# Reading a nanobody interface, replacement by replacement

The starting design is a 126-residue nanobody whose CDR2 and CDR3 loops rest against the strands and loops of a DUF4369 domain-containing protein from Bacteroidota. Every structure and outcome here is computed, and no affinity has been measured.

Target: MKKLQFILVICAAFILTSCYKSADIQVRNNISQVKIMDVKWGDIYIAGELLPGETSSKITVTSQEEKFPATHNISFVMSANDKYVYLETVCEYMLDEDQDLLIILEDTTRVQNPNQ

Starting binder: EVQLVESGGGLVQPGGSLRLSCAASGFTFSDYGLSWVRQAPGKGLEWIGRITQFGFIFYNPSLKSLVTISRDNSKNTLYLQMNSLRAEDTATYYCARDKPSKEFRLGYSEDEIDYWGQGTTVTVSS

This is the structural model for those sequences.
Amino acid sequence: MKKLQFILVICAAFILTSCYKSADIQVRNNISQVKIMDVKWGDIYIAGELLPGETSSKITVTSQEEKFPATHNISFVMSANDKYVYLETVCEYMLDEDQDLLIILEDTTRVQNPNQ
Amino acid sequence: EVQLVESGGGLVQPGGSLRLSCAASGFTFSDYGLSWVRQAPGKGLEWIGRITQFGFIFYNPSLKSLVTISRDNSKNTLYLQMNSLRAEDTATYYCARDKPSKEFRLGYSEDEIDYWGQGTTVTVSS
């Protein structure tokens, strides 16, 4: 009984460690004077709001969510008064397994509005 | 054809205020982002700020406390309000129009400008 349970625990742990891949991603808003909202890398949610100079929490992306390496742009919303503008970076950012990626958005970052 | 005409420059005392205007013609004003840029005598171009066609405003951080950019699409006019002026603010001030592009930078890039005004000179002197 104890030897059989020990073997099952070892096999389960070995299976989990050999199948599981992950990476970490963050976004920093260095766009001067503007907050951004609904920040995503592809379909991966990064942050609901980033004030100027703010870095998001570290988001762990797993092999259940992406096939590594994965490459996506950053999308976000800027707001002023009653208007929202949806923007995407022109460049895409690659995340591979075991990476700790920080994406910095700046005033020089090229963007587009895909709805225009 | 496309024209950008700056006005409102002149002599002002240190600590004073001045409002510059840029009258635009020859294009659909509301479709374009616009910038203010200045050049002090013997110096390079210094970007002041940009207002997008959506109304978002981006300032040079070193000038943000001194300037306010606005636009009036009904008058095809871009404005620059300057306060607490110093001798180092003596320069020629230019209005500039963004290239029409689906892709753009949020901040200033000289490569993003397709038309420049003639400039208006501001002299800050006692």

Numbering runs sequentially along each chain, not by an antibody scheme. In CDR2, Phe54, Phe56 and Phe58 cover a hydrophobic target patch that includes Ile31, Val34, Met78 and Val85. In CDR3, Phe104 and Leu106 add nonpolar contacts, the backbone hydrogen-bonds to target Asp107 and Val111, and binder Glu103 and Glu112 form salt bridges with target Arg110. Each mutant is built on the best design so far and compared with it.

## 1. Arg105Met and Glu112Asp

Binder Arg105 hydrogen-bonds to the backbone of target Thr108 and lies against the like-charged Arg110, the partner of binder Glu112. Carrying both replacements, the nanobody is predicted to bind about as well as the start, which stays in place.

Met105 touches the same target residues and Asp112 keeps its salt bridge. Relief of repulsion may offset the loss of the hydrogen bond and of binder Glu103's salt bridge.

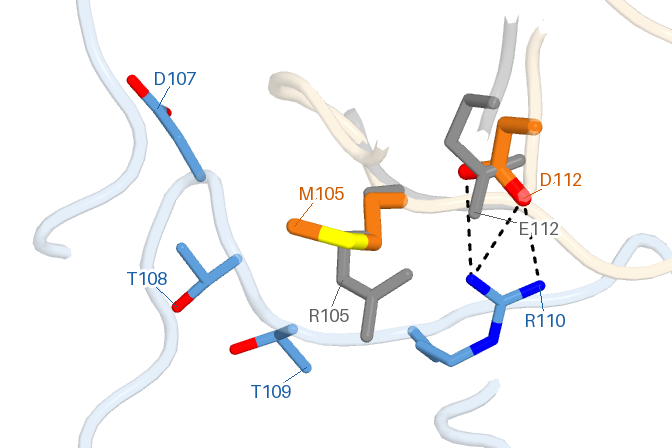
Arg105Met and Glu112Asp beside target Thr108 and Arg110, with old side chains gray, new ones orange and target residues blue. Dashes in these pictures mark polar contacts in a single prediction; a bond that most other predictions lack is treated as absent in the text.

## 2. Phe58Ser, Phe104Asn and Glu112Tyr

Binder Phe58 covers target Ile31, Val34 and Met78, Phe104 meets target Leu87 and Val111, and Glu112 pairs with target Arg110. The complex with this mutant is predicted to hold less tightly.

No reliable pose emerges. Trading two rings for small polar groups plausibly costs hydrophobic contact, though the three effects cannot be separated.

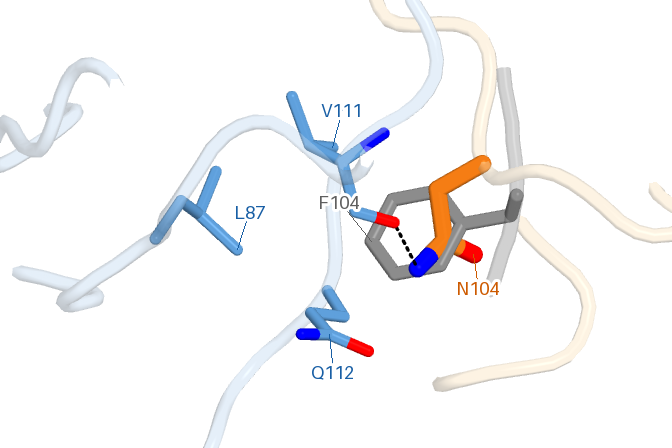
Phe104Asn beside target Leu87 and Val111.

## 3. Glu103Trp

Binder Glu103 rests on target Val90 and pairs with target Arg110. Think of Glu103Trp here as a predicted downgrade to binding.

The new contacts are uncertain. Tryptophan cannot keep the salt bridge, and in this background its bulk apparently fails to compensate.

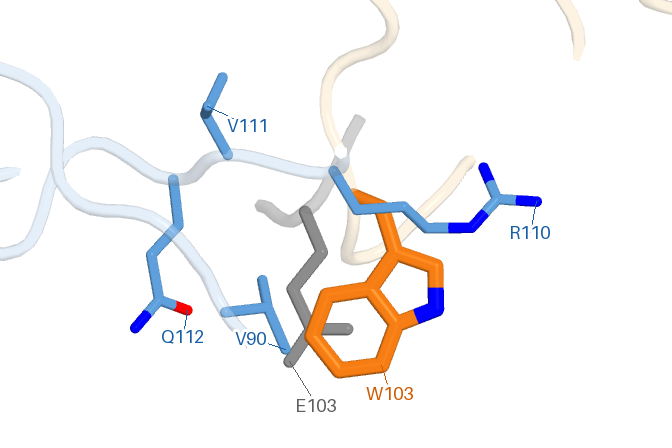
Glu103Trp beside target Val90 and Arg110.

## 4. Phe54Tyr, Phe56Tyr and Arg105Lys

Both binder rings touch target Val85, and Phe56 also spans target Met78, Ser79 and Ala80. Binder Arg105 lies along target Thr108 and Arg110. Put simply, these replacements are expected to leave the binder sticking much as before, and they are not kept.

Tyr54 hydrogen-bonds to target Gln116, Tyr56 retains only target Ala80 and Val85, and Lys105 keeps its neighbors but not the hydrogen bond. Gains and losses may roughly cancel.

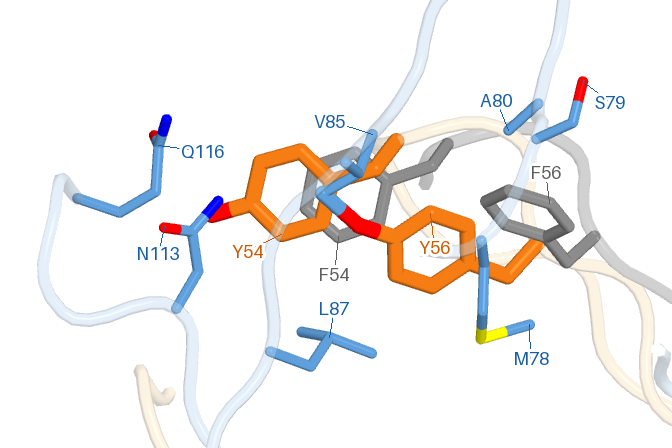
Phe54Tyr and Phe56Tyr beside target Met78, Ala80, Val85 and Gln116.

## 5. Ile57Thr, Glu103Ile and Gly107His

Binder Ile57 grazes target Gln33, Glu103 pairs with target Arg110, and Gly107 shares a backbone hydrogen bond with target Asp107. For this mutant, the modelled interface binds worse.

Its placement is unresolved. The lost charge could matter, as could crowding where glycine had no side chain.

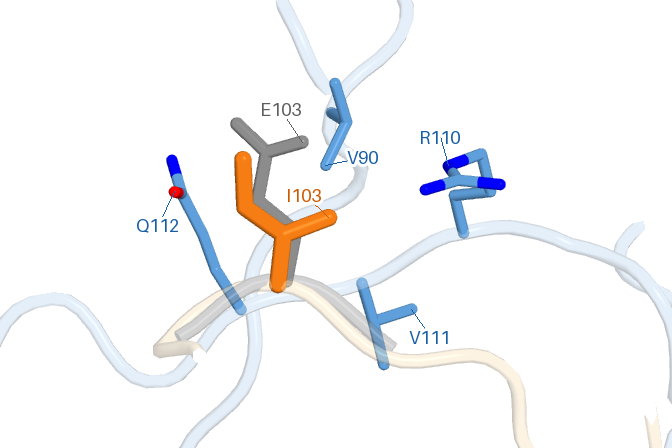
Glu103Ile beside target Val90 and Arg110.

## 6. Arg105Tyr and Ser109Tyr

Binder Arg105 contacts target Thr108 and Arg110, while Ser109, also in CDR3, has no lasting partner. Note that the pair is expected to leave the strength of the complex about unchanged, so the start remains the best design so far.

Tyr105 touches the same target residues. Binder Leu106 gains a backbone hydrogen bond to target Thr109 while binder Glu112 loses its salt bridge, perhaps an even trade.

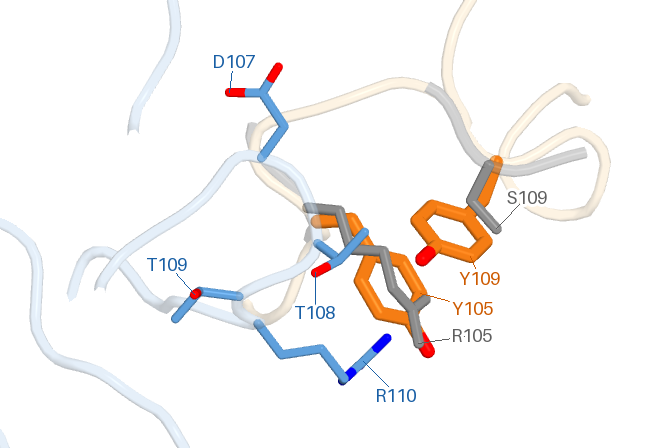
Arg105Tyr and Ser109Tyr with target Asp107 through Arg110.

## 7. Phe58Leu, Glu103Trp and Leu106Met

Binder Phe58 and Leu106 share target Ile31 and Met78, and binder Glu103 meets target Val90 and Arg110. Carrying these replacements, the nanobody is predicted to be a stronger binder, and all three go forward.

Trp103 lies against target Val90 and Arg110, Met106 retains target Ile31 and Met78, and Leu58 only brushes that Met78. An indole suits both a nonpolar neighbor and an arginine. Yet Glu103Trp alone fares worse, so the gain seems to need one or both companions.

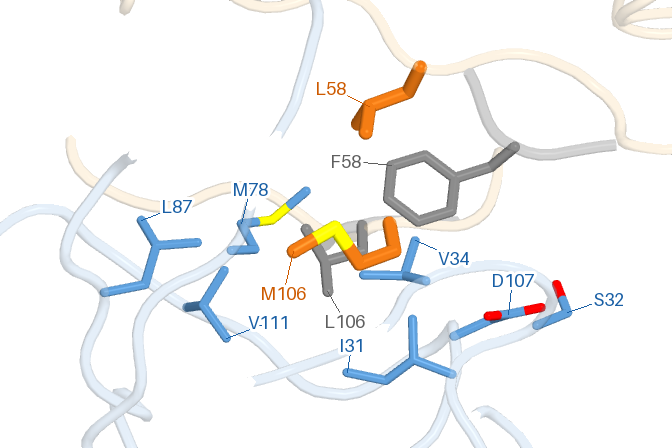
Leu106Met and Phe58Leu beside target Ile31, Val34 and Met78.

## 8. Gly33Ala, Phe56Ser and Met106Leu

Gly33 in CDR1 makes no steady contact. Binder Phe56 covers target Met78, Ala80 and Val85, and binder Met106 meets target Ile31 and Met78. The resulting complex is predicted to hold far less tightly.

No dependable pose is found. Losing the ring at 56 is a likely cause, since serine cannot cover that nonpolar surface, but this mutant does not isolate it.

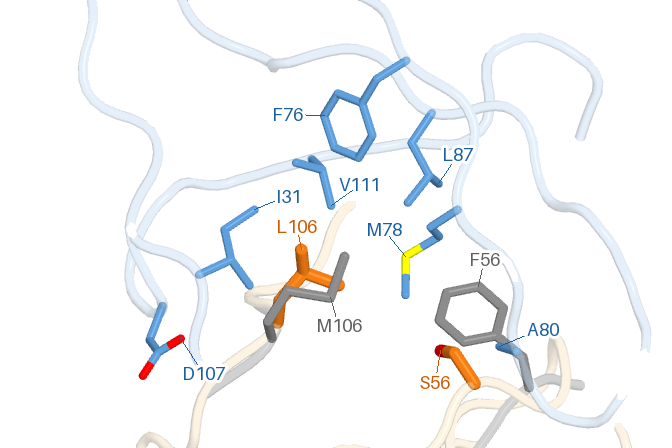
Met106Leu and Phe56Ser beside target Ile31, Met78 and Ala80.

## 9. Gly55Glu and Lys102Gly

Gly55 in CDR2 has no stable partner, while Lys102 in CDR3 skims target Val111, Gln112 and Gln116. Think of this pair as a downgrade to computed binding.

The mutant cannot be placed with confidence, and the sparse original contacts do not explain the loss.

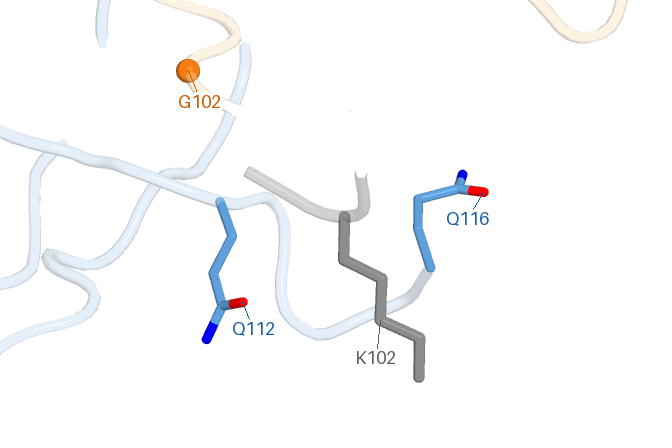
Lys102Gly, overlaid on the earlier design's pose, near target Gln112 and Gln116.

## 10. Phe104Leu

Binder Phe104 sits against target Leu87 and Val111 and hydrogen-bonds to the latter, backbone to backbone. Put simply, Phe104Leu makes the modelled binder stick far less tightly.

The new geometry is uncertain, but the responsible replacement is clear. Leucine is also hydrophobic, so the site probably needs the ring's size or flat shape.

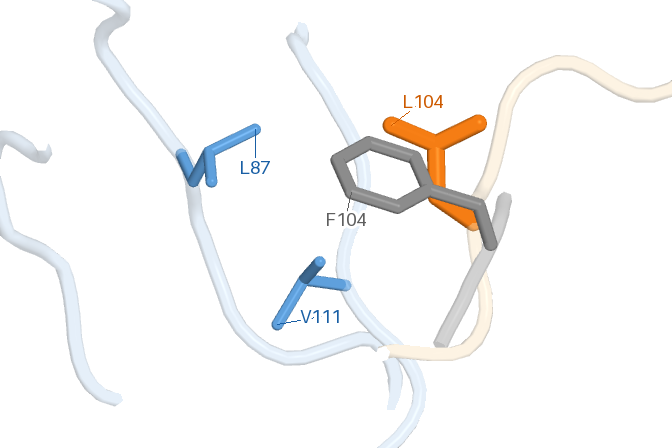
Phe104Leu beside target Leu87 and Val111.

## 11. Phe54Leu, Phe56Asn and Trp103Phe

Binder Phe54 now touches target Asn113 and Gln116, Phe56 covers target Met78, Ala80 and Val85, and Trp103 meets target Val90 and Arg110. For this mutant, the interface is predicted to bind far worse.

No trustworthy pose shows why. As in mutant 8, a polar residue at 56 accompanies a large loss, although the other replacements may contribute.

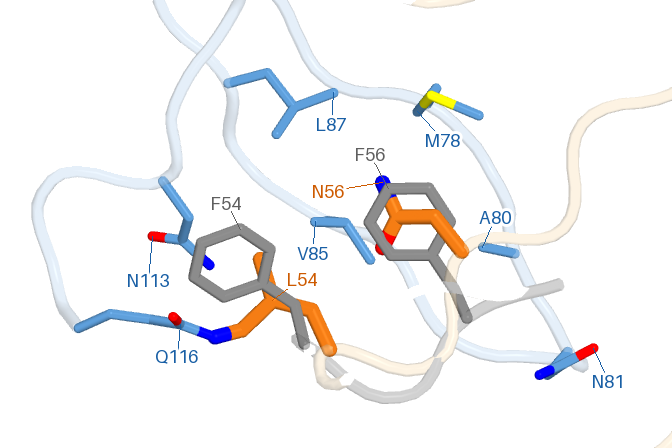
Phe56Asn and Phe54Leu beside target Met78, Val85, Asn113 and Gln116.

## 12. Arg105Thr

Binder Arg105 still lies against target Thr108 and the positive Arg110, now without its hydrogen bond. Note that Arg105Thr is expected to strengthen the complex, and it is kept.

Thr105 preserves both contacts without the repulsion. Charge may be only part of the reason, because the earlier methionine and tyrosine mutants also remove it and gain nothing. Their accompanying replacements, the different background or threonine's compact shape could account for the difference.

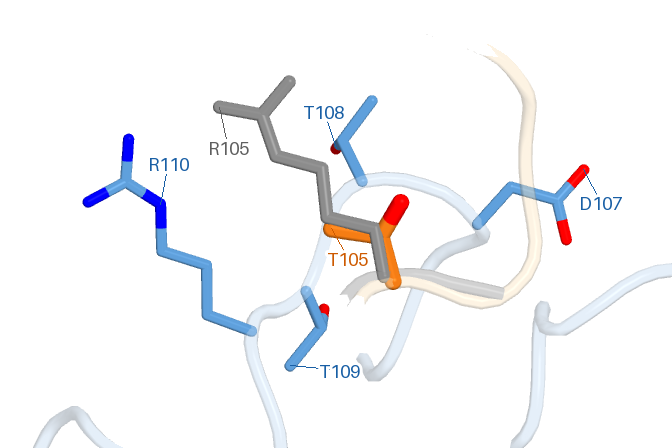
Arg105Thr beside target Thr108 and Arg110.

## 13. Ser109Gly

Binder Ser109 has no persistent contact with the target. Carrying Ser109Gly, the nanobody is a stronger binder by prediction and becomes the best design so far.

Gly109 makes no steady contact either, but binder Glu110 now reaches target Thr108, while binder Thr105 leaves target Arg110. Glycine may let CDR3 settle differently.

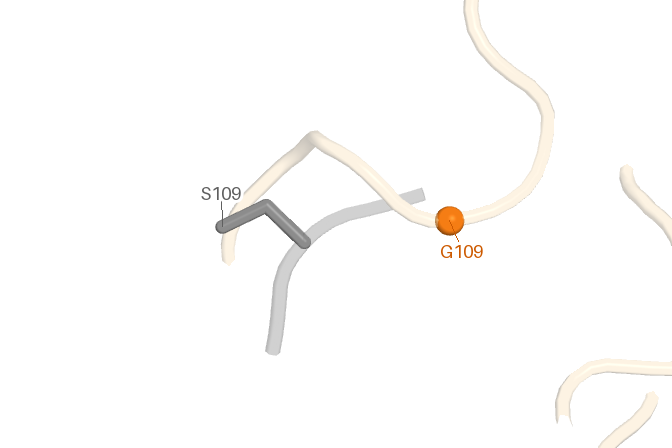
Ser109Gly, with the old binder overlaid on the new pose and no target residue near enough to draw.

## 14. Lys102Gly

Binder Lys102 makes only glancing contact with target Val111, Gln112 and Gln116. The complex with the Lys102Gly mutant is predicted to hold far less tightly.

There is no reliable pose, and such light contacts do not explain so large a loss. Glycine here may loosen the loop that presents binder Trp103 and Phe104.

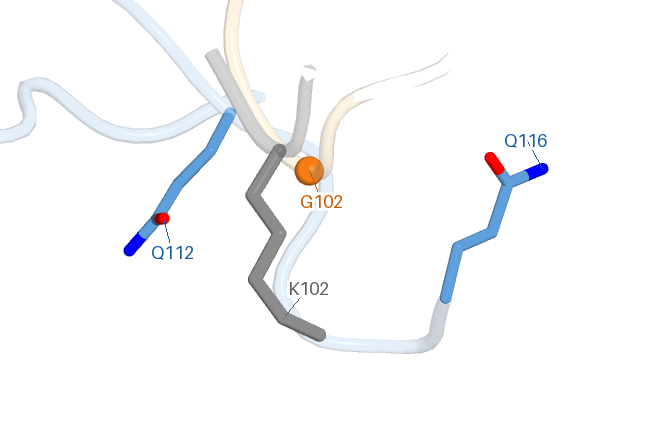
Lys102Gly near target Gln112 and Gln116.

## 15. Tyr32Ala and Gly55Glu

Tyr32 in CDR1 has no steady partner, and binder Gly55 now grazes target Ala80 and Asn81. Think of this pair as a predicted upgrade to binding, with both replacements kept.

Ala32 and Glu55 add no contacts, though binder Thr105 regains target Arg110. The cause is unclear, and neither replacement can be credited alone. Together with mutant 14, this result points to Lys102Gly as the likely liability in mutant 9.

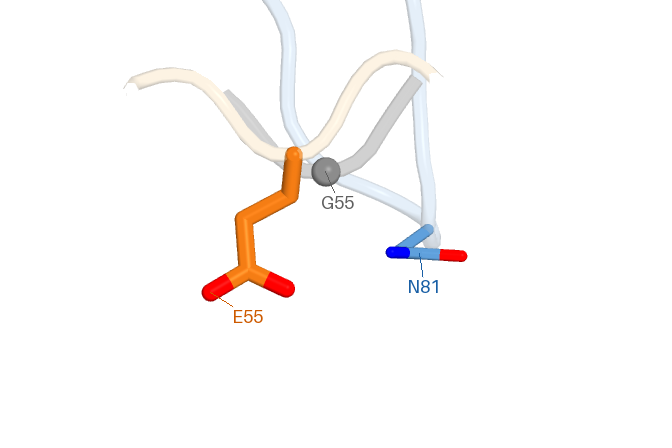
Gly55Glu near target Asn81.

## What this target wants

The best design overall is mutant 15, which carries Tyr32Ala, Gly55Glu, Phe58Leu, Glu103Trp, Arg105Thr, Leu106Met and Ser109Gly. Its predicted binding is far better than the start's, with moderate confidence in the modelled interface.

Final binder: EVQLVESGGGLVQPGGSLRLSCAASGFTFSDAGLSWVRQAPGKGLEWIGRITQFEFILYNPSLKSLVTISRDNSKNTLYLQMNSLRAEDTATYYCARDKPSKWFTMGYGEDEIDYWGQGTTVTVSS

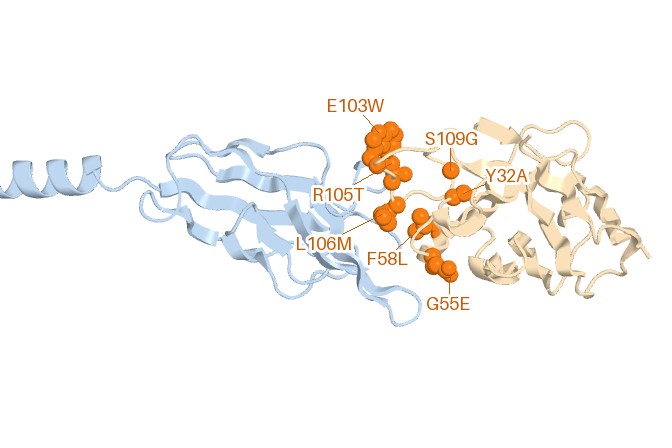
The final complex, with the target pale blue, the binder pale orange and side chains that differ from the start as orange spheres.

The predictions favor aromatic anchors on the binder: Phe104 against target Leu87 and Val111, and a ring at 56 over target Met78, Ala80 and Val85. They favor binder Leu58, Trp103 and Met106 as a set, a compact neutral threonine at 105 beside target Arg110, and glycine at binder 109. Backbone hydrogen bonds from binder Tyr59 to target Gln33, and from CDR3 to target Asp107 and Val111, appear in both the starting and final designs and look worth preserving.

The predictions argue against glycine at binder 102, against shrinking Phe104 even to leucine and, less directly, against small polar side chains at 56.